Biochemist: This site mixes exposed backbone, aromatic side chains and charged loops. How does a nanobody satisfy all of them?

The target, an Erwiniaceae proteinase inhibitor I42 chagasin domain-containing protein: MNVIKTGLSLLLMAVIPPSFAAEKTKLPAQATAKVNAQFEVKLPSNPTTGYNWIVRQLPEQVALTGMDYAQSPDCKAGMVGCGGTTTLRFKALKAGTGKLIVQYARPWDALTNEAATINIHVAE

The starting nanobody: EVQLQASGGGLVQPGGSLRLSCAASGITVGSYMMSWYRQAPGKQREVVATIVPGGSTDYQDSVEGRFTISRDMAKNTVYLQMNSLKPEDTAVYFCNAKREGPPFDEYWGQGTQVTVSS

Modelled complex:
């Protein structure tokens, strides 16, 4: 007479307490493409304050083919404090790595050294 | 660590009032553009009200005259006073902070539910 014991394992589920930590919007730190591909880098921006992205350094591995802004669908048109996305468009020219340096600035202000670096990797 | 703690939501009858609070830490509310956004089920998230570092305010047309954004620098807190509430104001309300200039910086808080129903 064999009794099969079925063990019931209680899985202790760790209840993660709610966090009030704000979610930070991240700037891209890198982008990759293959030679001859088109690709984009998207940057959050709010030009209603006069600030937008300017390209301070373009790596030799790419050509900049366009830059355009689209307001977020969250916004009412012209509302201060509601922004969108600046899209930088590129063509990958040759393999290698280089630095795209962009600065969030007003074009009529004196420029500072405060800029963001995006590492570009172009593969064969 | 930046925190944006939104509170004060709840169930309210049409014509009623609620006051939302966004208690901030890790940033100074006076140095950021502070906004309230809302999102109703099945709809696009939309901006409701903004207060800029200089103190100027702006509002979504559908809430202007009914809602007021304000801040208390000593408590590092932003408020949304919502009066004459309507069923179409039913949504989750989110606190948002953006730096006006460089370096670019943006934070989203957790939402608080507002329900306007008979």
């Amino acid at each position: 007479m064999n009794v099969i014991k079925t063990g019931l394992s209680l899985l202790l589920m760790a209840v993660i307490p709610p966090s009030f930590a704000a979610e930070k919007t991240k700037l891209p730190a890198q982008a990759t493409a293959k030679v001859n591909a088109q690709f984009e880098v998207k940057l959050p921006s709010n030009p209603t304050t006069g600030y937008n992205w300017i390209v301070r350094q373009l790596p030799e591995q790419v050509a900049l083919t366009g830059m355009d802004y689209a307001q977020s669908p969250d916004c009412k048109a012209g509302m201060v404090g509601c922004g969108g996305t600046t899209t930088l468009r590129f063509k990958a020219l040759k393999a290698g790595t280089g630095k795209l340096i962009v600065q969030y600035a007003r074009p009529w202000d004196a420029l500072t050294n405060e800029a963001a670096t995006i590492n570009i990797h172009v593969a064969e | 660590e930046v925190q944006l703690q939104a509170s004060g939501g709840g169930l309210v009858q049409p014509g009623g009032s609620l006051r939302l609070s966004c208690a901030a830490s890790g940033i100074t509310v006076g140095s950021y553009m502070m906004s309230w956004y809302r999102q109703a089920p099945g709809k696009q998230r939309e901006v409701v009200a903004t207060i800029v570092p200089g103190g100027s305010t702006d509002y979504q047309d559908s809430v202007e005259g009914r809602f007021t954004i304000s801040r208390d620098m000593a408590k590092n807190t932003v408020y949304l006073q919502m009066n004459s509430l309507k069923p179409e104001d039913t949504a989750v309300y989110f606190c948002n902070a953006k730096r006006e200039g460089p370096p670019f910086d943006e934070y989203w808080g957790q939402g608080t539910q507002v329900t306007v129903s008979s």

Structural biologist: Its framework hydrogen-bonds to the backbone of the target's N-terminal stretch and grips the loop around target D74, while CDR3 reaches target W53 and Y104. I number each chain sequentially, without an antibody scheme. All the structures and binding outcomes here are computed, and none is measured.

Biochemist: What does the nanobody mutation P103→I do in CDR3?

Structural biologist: Predicted affinity is about the same. Isoleucine lies against target E114 as proline does, so the ring seems dispensable. Binder T50 gains contact with target V80, while binder P102 leaves target Y51. We keep proline.

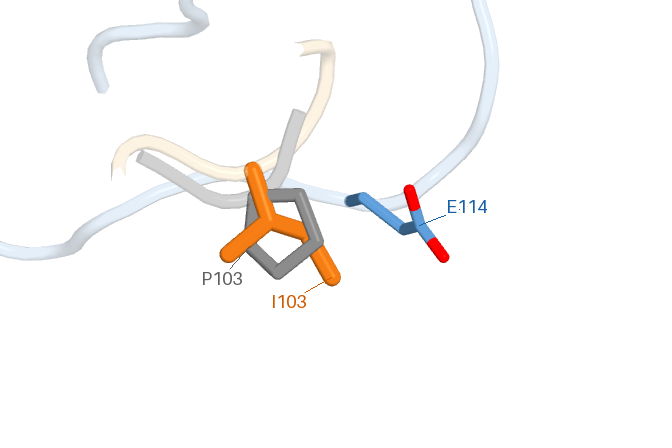
P103→I beside target E114, with the old side chain gray, the new one orange and target residues blue. In every panel, a dashed line is a polar contact in that particular model; the text follows the consensus of the predictions, so the two can differ.

Biochemist: And M33→P, in CDR1?

Structural biologist: Predicted affinity falls sharply. Methionine rests on target T49 and G81, but the proline variant has no reliable modelled placement. Proline's short reach and constrained backbone could both be responsible.

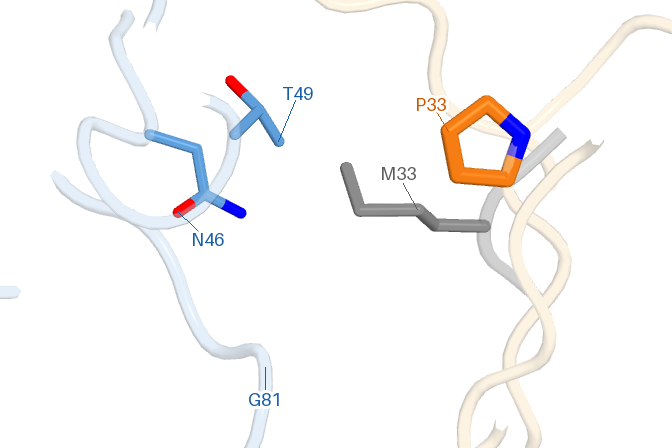
M33→P with target N46, T49 and G81.

Biochemist: What about E106→R, in CDR3?

Structural biologist: It is predicted to weaken binding greatly. Glutamate lies against target T25 and hydrogen-bonds to it through both backbone and side chain. Arginine gives no dependable complex, perhaps because it replaces a hydrogen-bond acceptor with a long, positive donor.

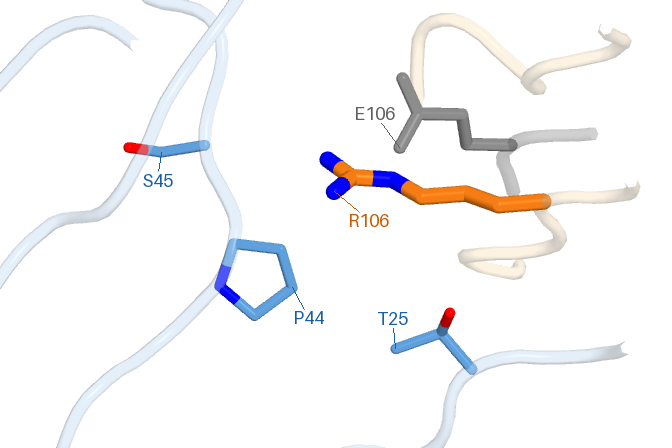
E106→R with target T25, P44 and S45.

Biochemist: How does M33→F fare?

Structural biologist: Predicted affinity rises, and this becomes the working design. Phenylalanine keeps methionine's contacts with target T49 and G81 and also reaches V80. Binder K98 gains a hydrogen bond to the backbone of target C82, and binder F104 meets target S45. A broad, rigid ring plausibly covers these small residues better than a flexible chain.

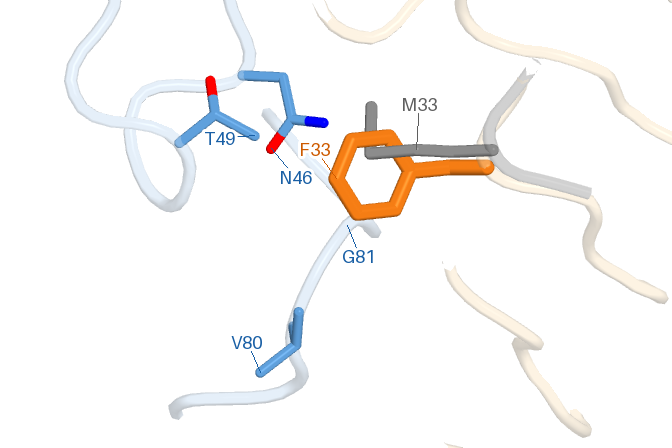
M33→F with target N46, T49, V80 and G81.

Biochemist: With F33 in place, what about V52→T in CDR2?

Structural biologist: Predicted affinity hardly moves. Valine sits against target V80, whereas the similarly shaped but more polar threonine only grazes it. That contact seems to contribute little, and valine stays.

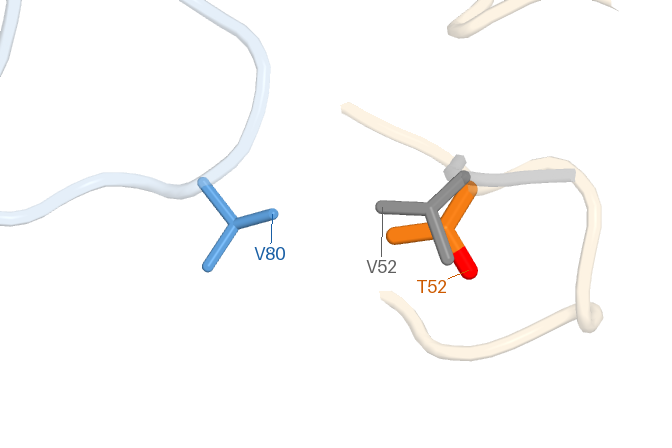
V52→T beside target V80.

Biochemist: And F104→V, in CDR3?

Structural biologist: Predicted affinity is much lower. Phenylalanine spans target P44, S45, W53 and Y104, while valine reaches only the aromatic pair. Binder K98 also loses its bond to target C82. Valine is hydrophobic but apparently too small to fill this space.

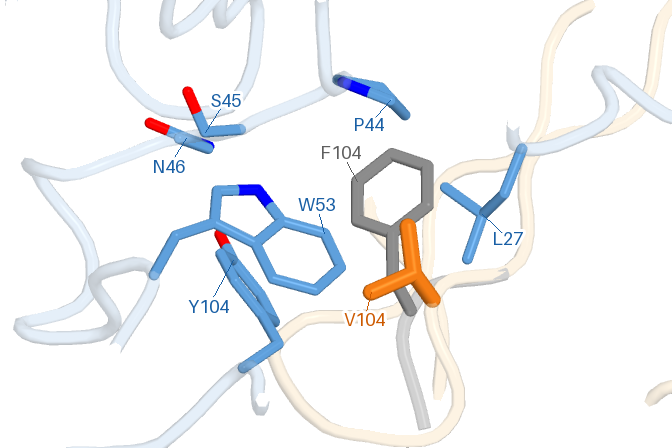
F104→V with target L27, P44, S45, N46, W53 and Y104.

Biochemist: What happens with E106→D?

Structural biologist: Predicted affinity falls. Aspartate preserves the hydrogen bonding to target T25 and even adds to it. Despite new contacts elsewhere, however, binder F104 leaves target W53 and binder V52 leaves target V80. The shorter side chain may shift CDR3 as it reaches for T25.

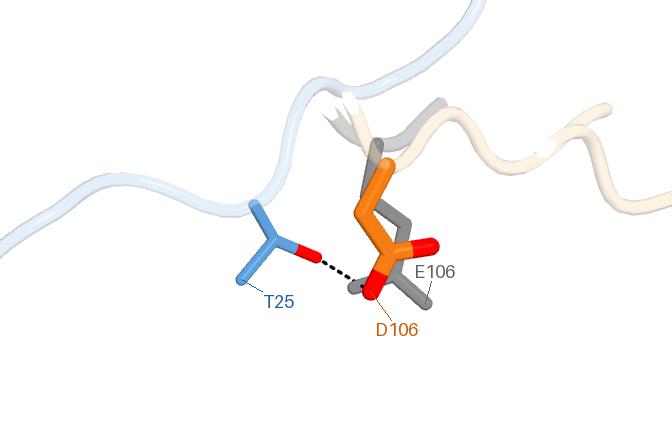
E106→D beside target T25.

Biochemist: What about G101→E, also in CDR3?

Structural biologist: This round is predicted to weaken binding. Glycine and glutamate both merely brush target Y51, but binder F104 loses contact with target W53. A side chain here may alter the loop's shape.

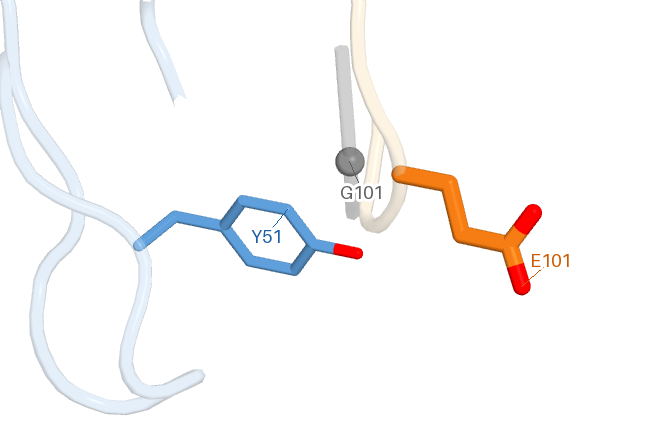
G101→E beside target Y51.

Biochemist: And F104→G?

Structural biologist: Predicted affinity drops steeply, and the variant cannot be placed with confidence. Glycine removes the whole ring that meets target P44, S45, W53 and Y104. Together with valine, it suggests that this position needs bulk.

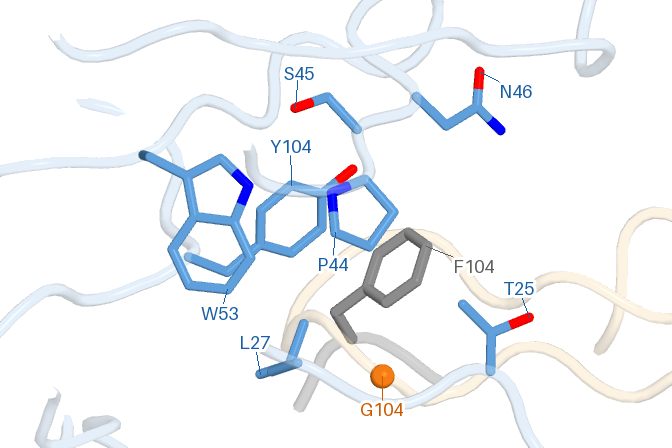
F104→G overlaid on the working design's pose, with target T25, L27, P44, S45, N46, W53 and Y104.

Biochemist: What does Y107→H do, at the end of CDR3?

Structural biologist: Predicted affinity is far lower. Tyrosine lies against target A22 and K24, while histidine leaves the binding geometry uncertain. Its smaller, more polar ring may cover the alanine and lysine's hydrocarbon stem poorly.

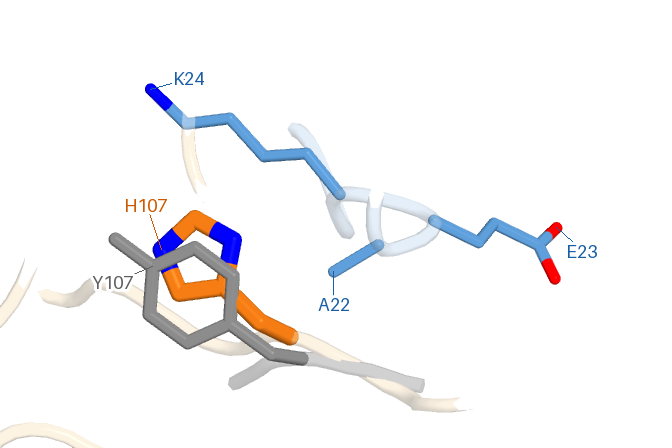
Y107→H with target A22, E23 and K24.

Biochemist: And Y107→K?

Structural biologist: Predicted affinity falls heavily, with no trustworthy complex to inspect. Lysine removes the ring from target A22 and K24 and brings positive charge near K24. Losing tyrosine's broad face could explain both substitutions.

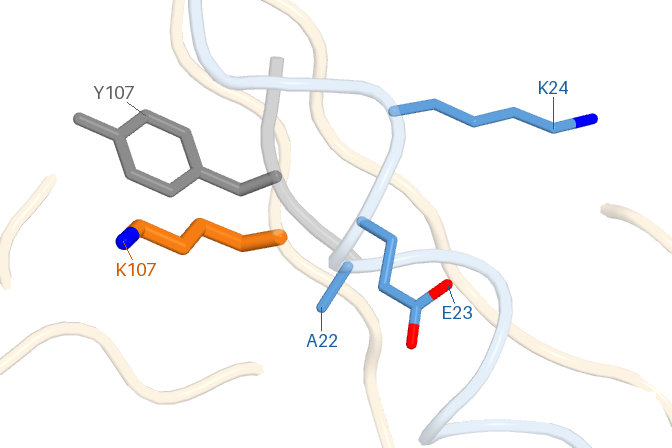
Y107→K with target A22, E23 and K24.

Biochemist: How about G101→A?

Structural biologist: It is predicted to weaken binding severely, and no convincing arrangement emerges. Glycine's faint contact with target Y51 cannot explain that. The loop may need backbone angles that even a methyl group disfavors.

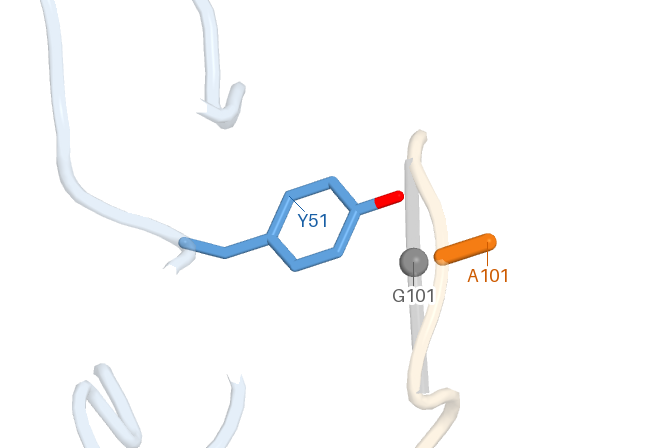
G101→A beside target Y51.

Biochemist: What about E106→N?

Structural biologist: Predicted affinity is much lower. Asparagine can hydrogen-bond, but no reliable placement shows it replacing glutamate against target T25. It is both shorter and uncharged, and either difference could matter.

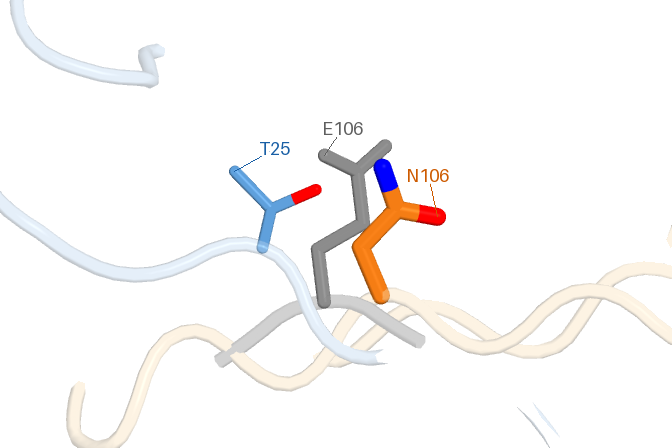
E106→N beside target T25.

Biochemist: And G101→T?

Structural biologist: Predicted affinity falls sharply, leaving the complex poorly defined. Threonine puts a branched side chain where glycine skims target Y51. Every replacement here fits a need for glycine's backbone freedom, though the contacts do not explain why glutamate costs less.

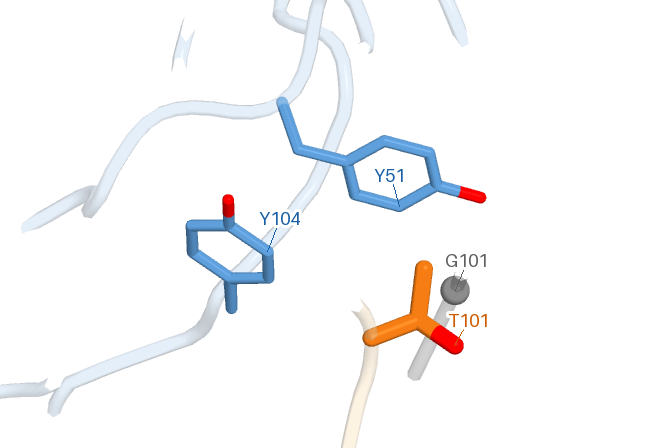
G101→T with target Y51 and Y104.

Biochemist: What does Y59→E do, in CDR2?

Structural biologist: Predicted affinity rises, making this the working design. Position 59 loses its backbone hydrogen bond to target K76, and glutamate only grazes target M79. Meanwhile K76 trades salt bridges with binder D58 and D61 for one with binder E46, and also contacts binder Q60. The benefit may come indirectly from that rearrangement, since E59 itself forms no salt bridge with the target.

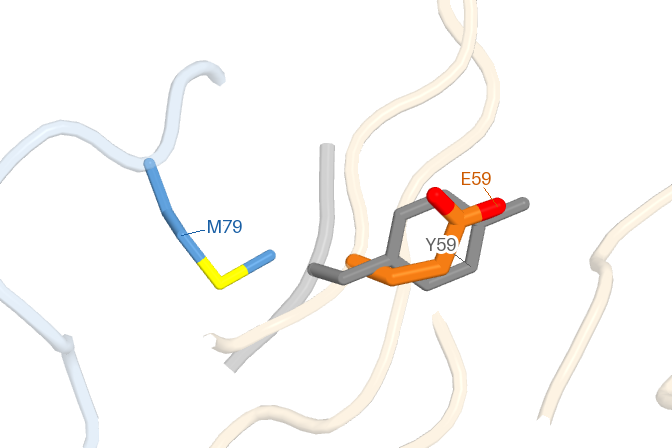
Y59→E beside target M79.

Biochemist: And E106→D on this background?

Structural biologist: Predicted affinity is far lower. The bonds to target T25 persist, and binder E100 gains a salt bridge with target R106. But binder F104 loses target S45 and W53, and binder K98 loses its bond to target G81. On both backgrounds, aspartate seems to unseat F104.

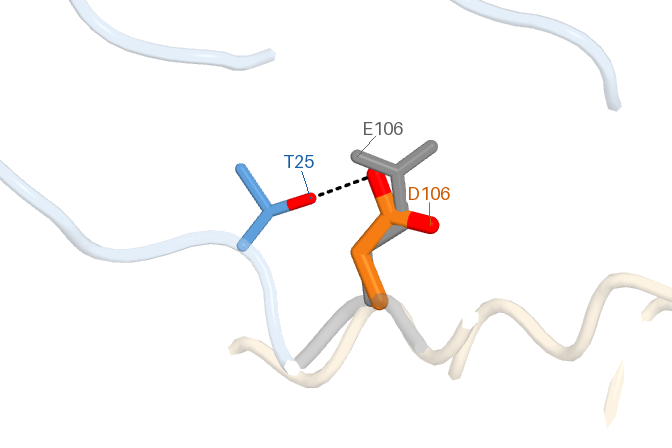
E106→D in the E59 background, beside target T25.

Biochemist: Which design comes out best?

Structural biologist: The one carrying M33→F and Y59→E. Its predicted affinity is much higher than the starting nanobody's, and its modelled interface is moderately confident.

Its sequence: EVQLQASGGGLVQPGGSLRLSCAASGITVGSYFMSWYRQAPGKQREVVATIVPGGSTDEQDSVEGRFTISRDMAKNTVYLQMNSLKPEDTAVYFCNAKREGPPFDEYWGQGTQVTVSS

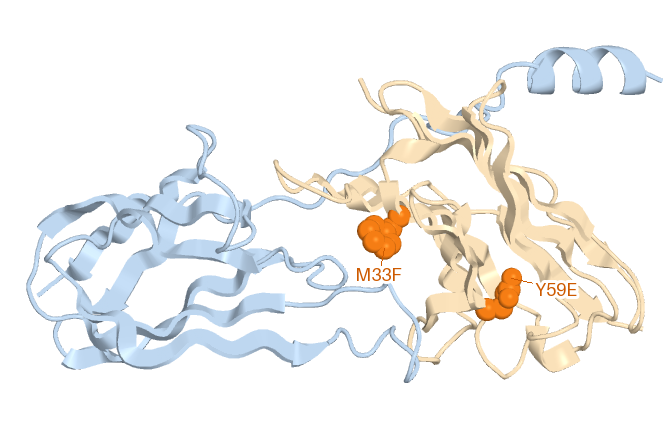
The final complex, target pale blue and nanobody pale orange, with the mutated side chains as orange spheres.

Biochemist: So what does this target want from a binder?

Structural biologist: The predictions favor large aromatic side chains on the binder: F104 against target P44, S45, W53 and Y104, Y107 against target A22 and K24, and F33 over target T49 and G81. They also favor full-length glutamate at 106 beside target T25, glycine at 101, and glutamate over tyrosine at 59. Positions 52 and 103 tolerate the substitutions tried.

Other binder contacts persist but are untested by mutation. V2, L4 and W108 hydrogen-bond to the target's N-terminal backbone, and K98 to the backbone at target G81. R45 and D105 form salt bridges with target D74 and K24, respectively.

The predictions argue against proline at 33, adding a side chain at 101, shrinking 104, putting histidine or lysine at 107, and shortening or reversing the charge of the acid at 106.